Scientist: The target is RelE, an addiction module toxin from Verrucomicrobiota: MRLLLSRKISRKEFGRILPADDLAVLQRTARVVLATPIAGSGLPKGTRLLKAYGTSRSGPKRVIYLLAVAENDLFLLFYRDKNDPLGANATMKNPAFRTQLHRYLDLLQQDIQANAVDPIPLA

The starting minibinder is: DKYLIAKRLEKAFVKYYEELYNKLKDKKKKKKLEKILKEFKKEFNKQAKEYLKVVAEGDEEKIEDSQQKLQLIVSNYMKKLEEAAQ

Computed backbone of the complex, before any changes:
Amino acid sequence: MRLLLSRKISRKEFGRILPADDLAVLQRTARVVLATPIAGSGLPKGTRLLKAYGTSRSGPKRVIYLLAVAENDLFLLFYRDKNDPLGANATMKNPAFRTQLHRYLDLLQQDIQANAVDPIPLA
Amino acid sequence: DKYLIAKRLEKAFVKYYEELYNKLKDKKKKKKLEKILKEFKKEFNKQAKEYLKVVAEGDEEKIEDSQQKLQLIVSNYMKKLEEAAQ
Repeated sequence: MRLLLSRKISRKEFGRILPADDLAVLQRTARVVLATPIAGSGLPKGTRLLKAYGTSRSGPKRVIYLLAVAENDLFLLFYRDKNDPLGANATMKNPAFRTQLHRYLDLLQQDIQANAVDPIPLA
Repeated sequence: DKYLIAKRLEKAFVKYYEELYNKLKDKKKKKKLEKILKEFKKEFNKQAKEYLKVVAEGDEEKIEDSQQKLQLIVSNYMKKLEEAAQ
């Protein structure tokens, strides 16, 4: 399994620098997230939406991943505080979540086509 | 299936434990990892019993809250393993 970070998504979620404590949350959640699928619609074919929970120094986090099942590639979509409106209600029943999900899927597709996706080591 | 989530989370944690354990040569660090696994299983199994009760009751909000607790236990003990393996 590869954990992959789109450069456009990384810029939106972390700005210029991914803090080490948040990187550790991504690495830990990636190892268990296959246990926790969530409902998704309008996803690219052969993909699954996954939700995980973690804690960094800045508090509790919600993490949303897109899994490309055949490739076993895990793409970060959202990394949000529990109190962030998307973090608090990360579900397809939330119209704001659906809108941002499709926007971030477009950003991911652009970065895949541009070869602007970087692996994050899991070890 | 909601009934399988706790089992899958425990399996993922044990797999990570085994990866770290098998790389170590230091017997003192290995014993620390063994203690952490024992503590994890005790805390995780207690919460997993509550999770199964909540799943059986069918309240979606309580199910999500209980699932979050399971994942946080896994994450916290993974951090303990990493610190002890250093």

How does it sit?

Colleague: On the binder's first helix, Arg8, Leu9 and Ala12 cover target Val32 and Ala35, while Tyr16 and Glu19 meet target Arg31. The contacts of its third helix run from Glu64, paired with target Lys51, across the target strand bearing Tyr53, to Glu82, paired with target Arg28. All structures and outcomes here are computed predictions, not measurements, and would take experiments to confirm.

Scientist: What does M78P do in that third helix?

Colleague: It ranks far worse. Met78 lies against target Arg28 and Arg31, whereas the proline mutant has no reliable pose. Proline lacks the amide hydrogen a helix needs, so it probably distorts the backbone besides removing that packing.

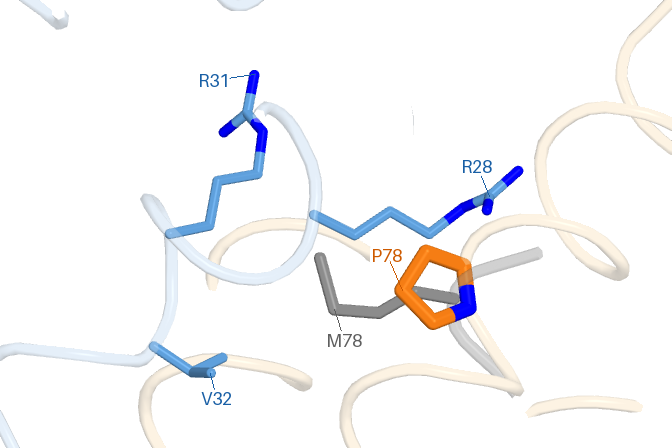
M78P laid onto the earlier pose by target Arg28, Arg31 and Val32, with the old side chain gray, the new orange and target residues blue. The close-ups each come from a single predicted structure, whose polar contacts are dashed; the text goes by what most predictions agree on, which may be fewer bonds.

Scientist: And I5V, in the first helix?

Colleague: Predicted binding is essentially unchanged. Either side chain only grazes target Ala35 and Thr36, so a methyl group seems dispensable here.

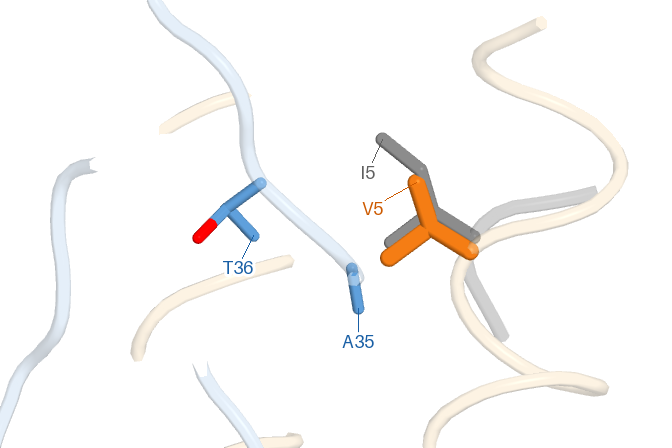
I5V beside target Ala35 and Thr36.

Scientist: What about I5L with K79R?

Colleague: The pair ranks about level. Leu5 settles against target Ala35, but binder Leu9 loses that residue and Ala12 loses target Val32. Arg79 rests on target Arg28 as the lysine does. The starting design remains our template.

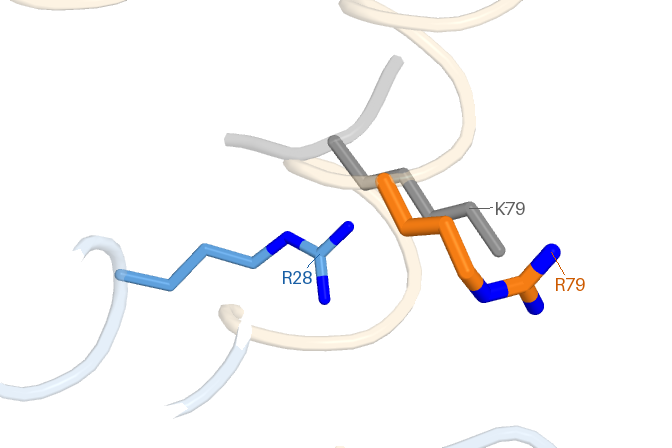
K79R beside target Arg28.

Scientist: How does S75T fare, in the third helix?

Colleague: It comes out ahead in the prediction and becomes the template. Ser75 just brushes target Arg28; threonine packs against Arg28 and Thr29 and hydrogen-bonds to the Tyr53 backbone. Its extra methyl plausibly fills spare room. Binder Asn76 also gains a hydrogen bond to target Thr55, while Leu9 shifts from target Val32 and Ala35 to Leu34.

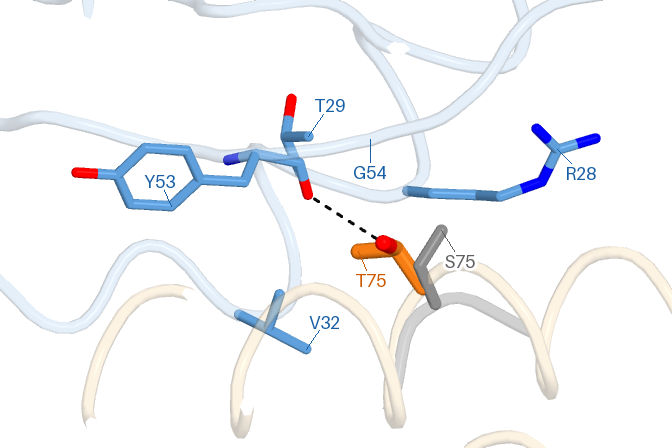
S75T among target Arg28, Thr29, Val32, Tyr53 and Gly54.

Scientist: And N76T next door?

Colleague: That is computed to be unfavorable. The shorter threonine gives up the hydrogen bond to target Thr55, and binder Thr75 comes off target Arg28. Either loss could contribute.

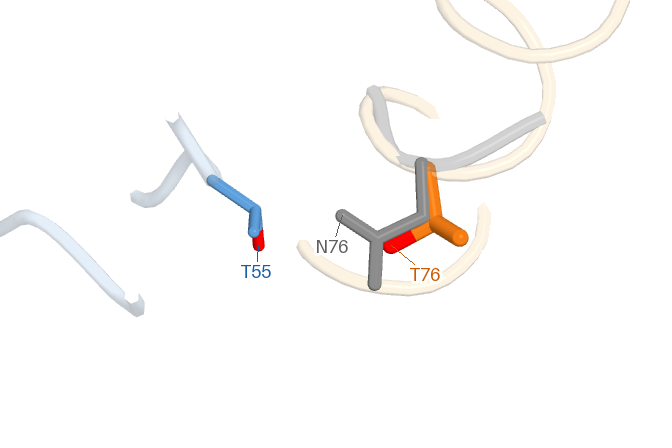
N76T beside target Thr55.

Scientist: What happens with Q71S?

Colleague: Predicted binding is weaker. In this template, Gln71 hydrogen-bonds to the target backbone at Leu34, Lys51 and Tyr53. Serine, apparently too short to reach, keeps only the packing on Tyr53. Binder Thr75 and Asn76 lose contacts too.

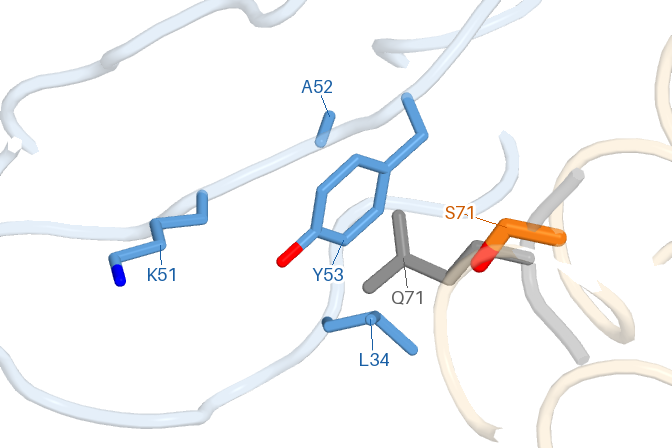
Q71S near target Leu34, Lys51, Ala52 and Tyr53.

Scientist: And E82Y, near the binder's end?

Colleague: It ranks worse. Glu82 lies against target Arg28 and forms a salt bridge with it. Tyrosine has no negative charge to offer and finds no lasting contact.

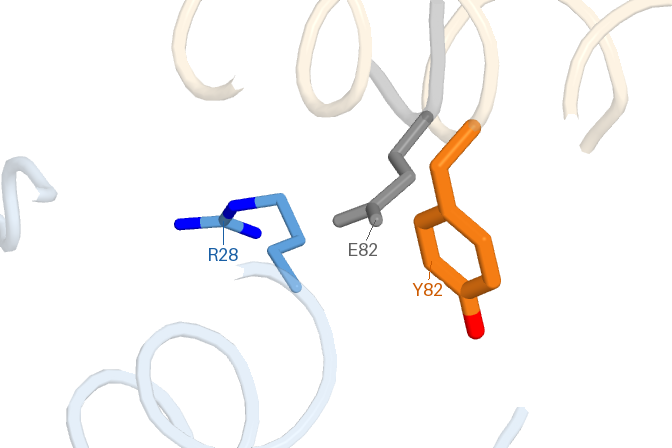
E82Y beside target Arg28.

Scientist: What do E64M and Q71E do together?

Colleague: They come out far behind in the prediction. Met64 loses the salt bridge to target Lys51 and the packing on Thr36. Glu71 hydrogen-bonds to target Thr36 but drops the backbone bonds, perhaps because a carboxylate cannot donate to carbonyls as an amide can. This mutant cannot apportion the blame.

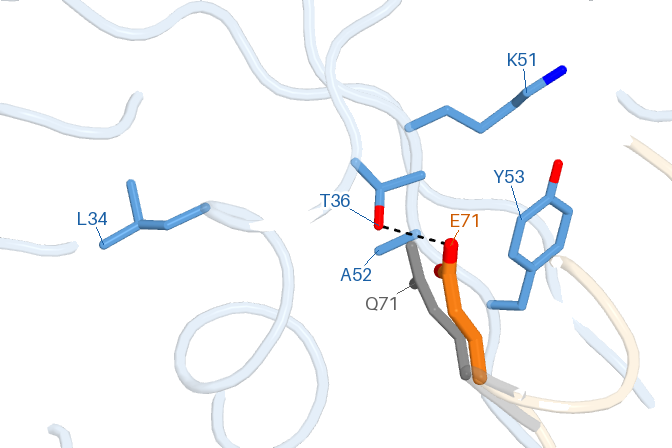
Q71E near target Leu34, Thr36, Lys51, Ala52 and Tyr53.

Scientist: What about E82W?

Colleague: It is predicted to diminish binding. Like tyrosine, tryptophan forfeits the salt bridge to target Arg28 without a stable replacement. Aromatic rings can stack on arginine, but this spot seems to prefer charge.

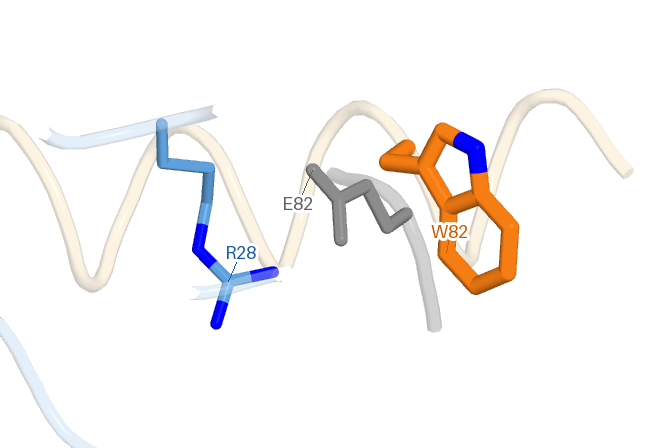
E82W beside target Arg28.

Scientist: And T75H?

Colleague: It ranks better, so it is the new template. Histidine trades target Thr29 for Val25 and Gly54, keeps Arg28, and moves the backbone hydrogen bond from Tyr53 to Thr55. The ring seems to span the target's helix and strand while still offering a polar nitrogen. Binder Leu9 returns to target Val32 and Ala35, although Asn76 loses its hydrogen bond.

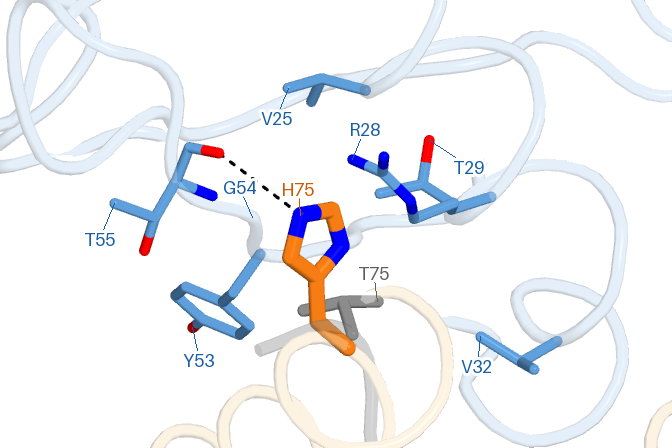
T75H among target Val25, Arg28, Thr29, Val32, Tyr53, Gly54 and Thr55.

Scientist: How does Q71M do?

Colleague: Predicted binding is much weaker, and no dependable pose emerges. Gln71 here packs against target Thr36 and Tyr53 and hydrogen-bonds to the Tyr53 backbone. Methionine has similar length but no amide, suggesting that reach alone is insufficient.

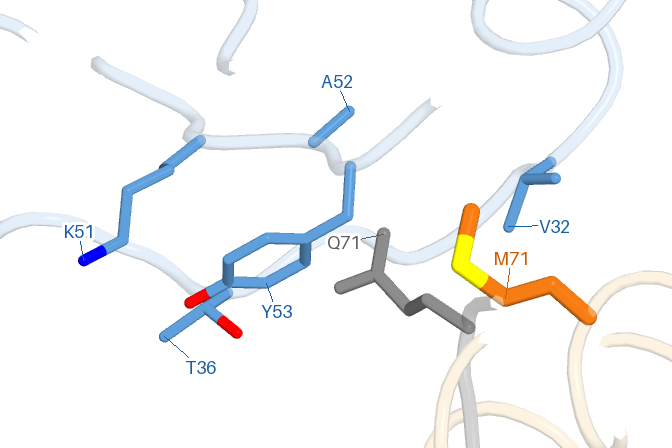
Q71M near target Val32, Thr36, Lys51, Ala52 and Tyr53.

Scientist: And K79R by itself?

Colleague: The ranking hardly moves. Both long, positive side chains lean on target Arg28, and they appear interchangeable. The template keeps lysine.

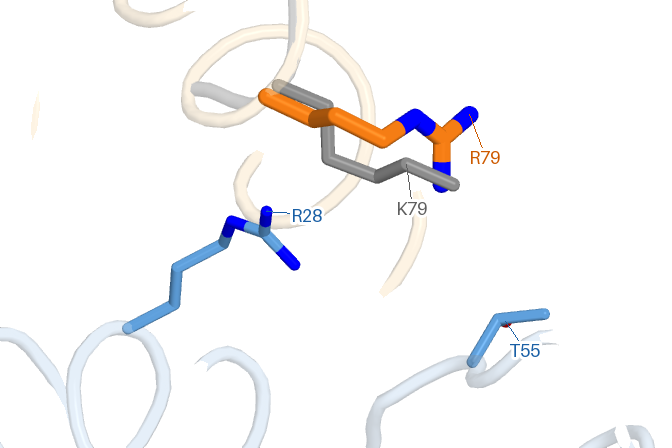
K79R near target Arg28 and Thr55.

Scientist: What about Q68D with H75S?

Colleague: That mutant ranks far worse. Asp68 adds a hydrogen bond to target Tyr53 and a salt bridge to Arg62. However, Ser75 only skims the surface histidine covers, and binder Leu72 comes off target Tyr53. Given the earlier results at 75, losing the ring is the likelier cause, though aspartate's own effect is unknown.

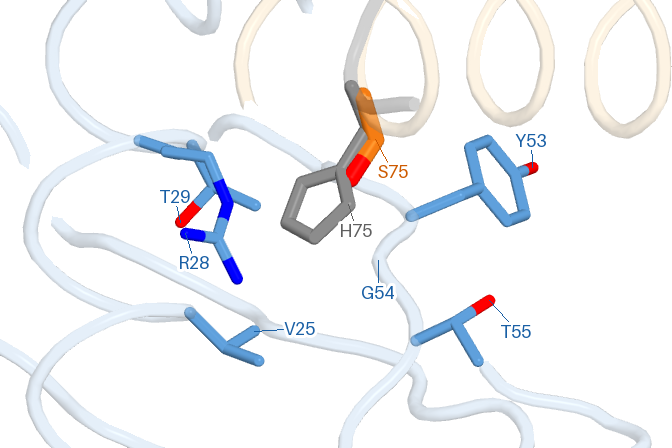
H75S among target Val25, Arg28, Thr29, Tyr53, Gly54 and Thr55.

Scientist: And Q67E, in the same helix?

Colleague: It is computed to be roughly neutral. Both residues pack against target Thr36, and the new charge finds no partner. Binder Asn76 regains its bond to target Thr55 without evident benefit. The template stays.

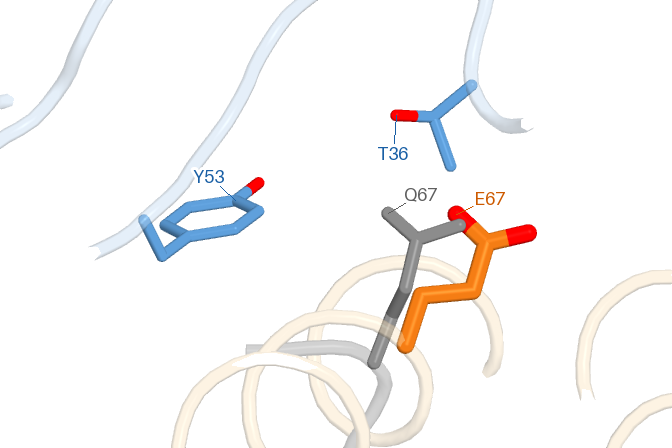
Q67E near target Thr36 and Tyr53.

Scientist: What comes of K11N with H75T?

Colleague: They fall behind in the prediction. Binder position 11 has no persistent target contact either way. Thr75 recovers its earlier contacts but gives up target Val25, Gly54 and Thr55, while binder Leu9 and Ala12 leave target Val32. That fits the earlier preference for histidine, though Asn11 could matter too.

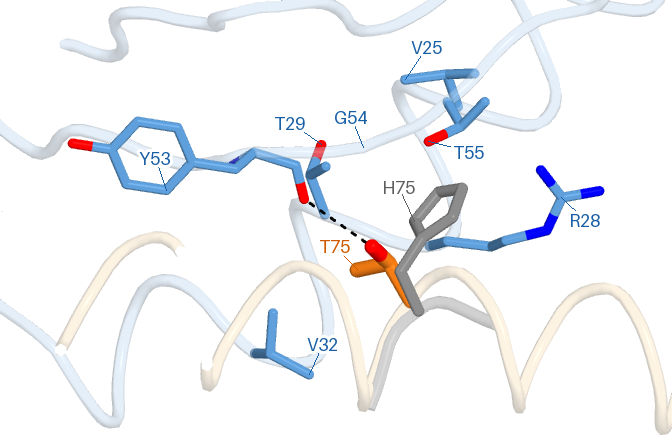
H75T among target Val25, Arg28, Thr29, Val32, Tyr53, Gly54 and Thr55.

Scientist: And I5V with Q68E?

Colleague: Together they are predicted to boost binding, and both enter the template. Glu68 keeps glutamine's packing on target Tyr53 and adds salt bridges to target Arg62 and Lys82, although binder Glu64 loses its bonds to target Lys51 and Tyr53. Val5 remains peripheral and was neutral alone in the starting design, so the new charge probably explains the gain.

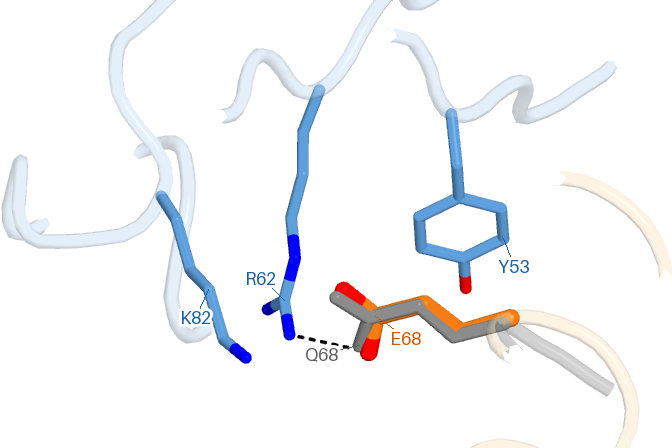
Q68E near target Tyr53, Arg62 and Lys82.

Scientist: What does N76K do?

Colleague: It ranks about the same and is not kept. Asn76 now only brushes target Thr55, so lysine, which makes no regular contact, seemingly has little to lose.

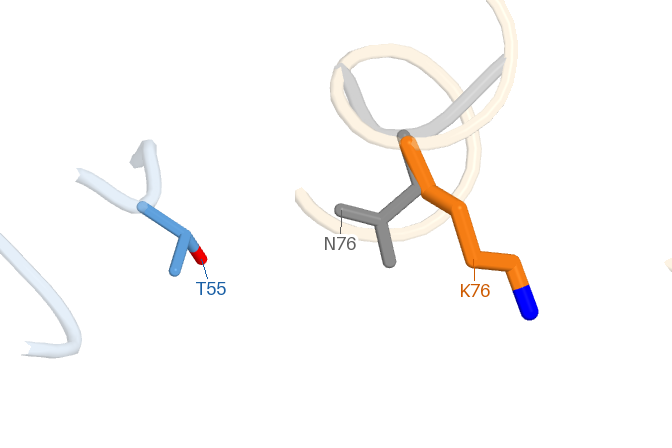
N76K beside target Thr55.

Scientist: And Y16G with E64D?

Colleague: The combination is computed to be unfavorable. Tyr16 packs against target Arg31; glycine nearly abandons that contact and may loosen the helix. The shorter Asp64 loses an already faint touch on target Lys51. The lost ring looks more consequential, but the changes are not separated.

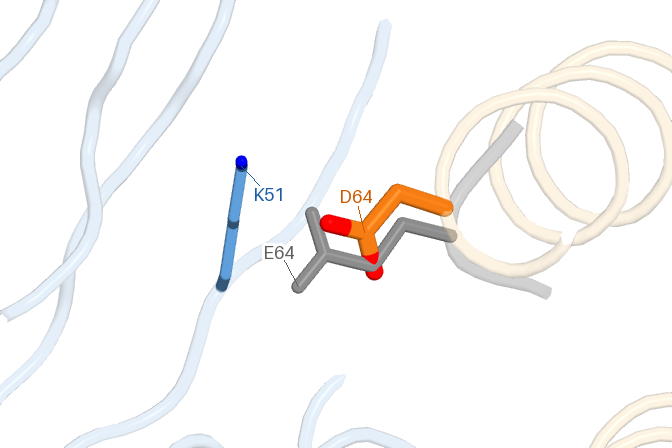
E64D beside target Lys51.

Scientist: Which design is best overall?

Colleague: The template carrying I5V, Q68E and S75H, which ranks far better than the start and has a confidently predicted interface: DKYLVAKRLEKAFVKYYEELYNKLKDKKKKKKLEKILKEFKKEFNKQAKEYLKVVAEGDEEKIEDSQEKLQLIVHNYMKKLEEAAQ

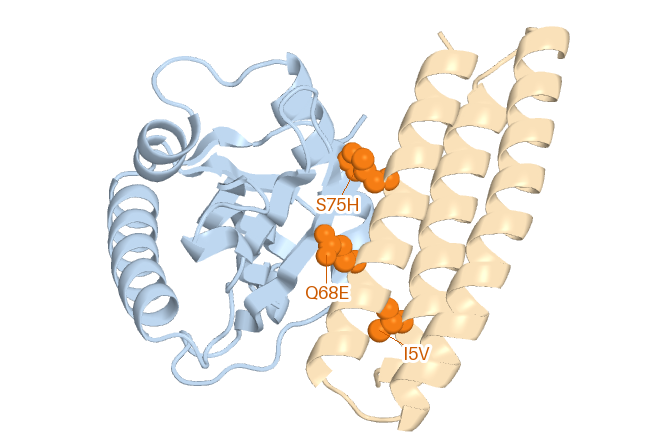
The final complex, with the target pale blue, the binder pale orange and side chains that differ from the start as orange spheres.

Scientist: So what does this target want from a binder?

Colleague: The predictions favor a third helix with glutamine at 71, bonding to the target's backbone, and histidine at 75, reaching from target Val25 and Arg28 to Gly54 and Thr55. Glutamates suit binder position 68, facing target Arg62 and Lys82, and binder position 82, facing target Arg28. Binder Leu72 and Met78 supply packing, as do Leu9, Ala12 and Tyr16 on the first helix, where Glu19 pairs with target Arg31. Binder positions 5, 67 and 79 tolerate the conservative changes tried, while 76 seems to matter more when it hydrogen-bonds to target Thr55. The predictions argue against proline at 78, replacing the amide at 71, smaller residues at 75, aromatics at 82 and, less certainly, glycine at 16.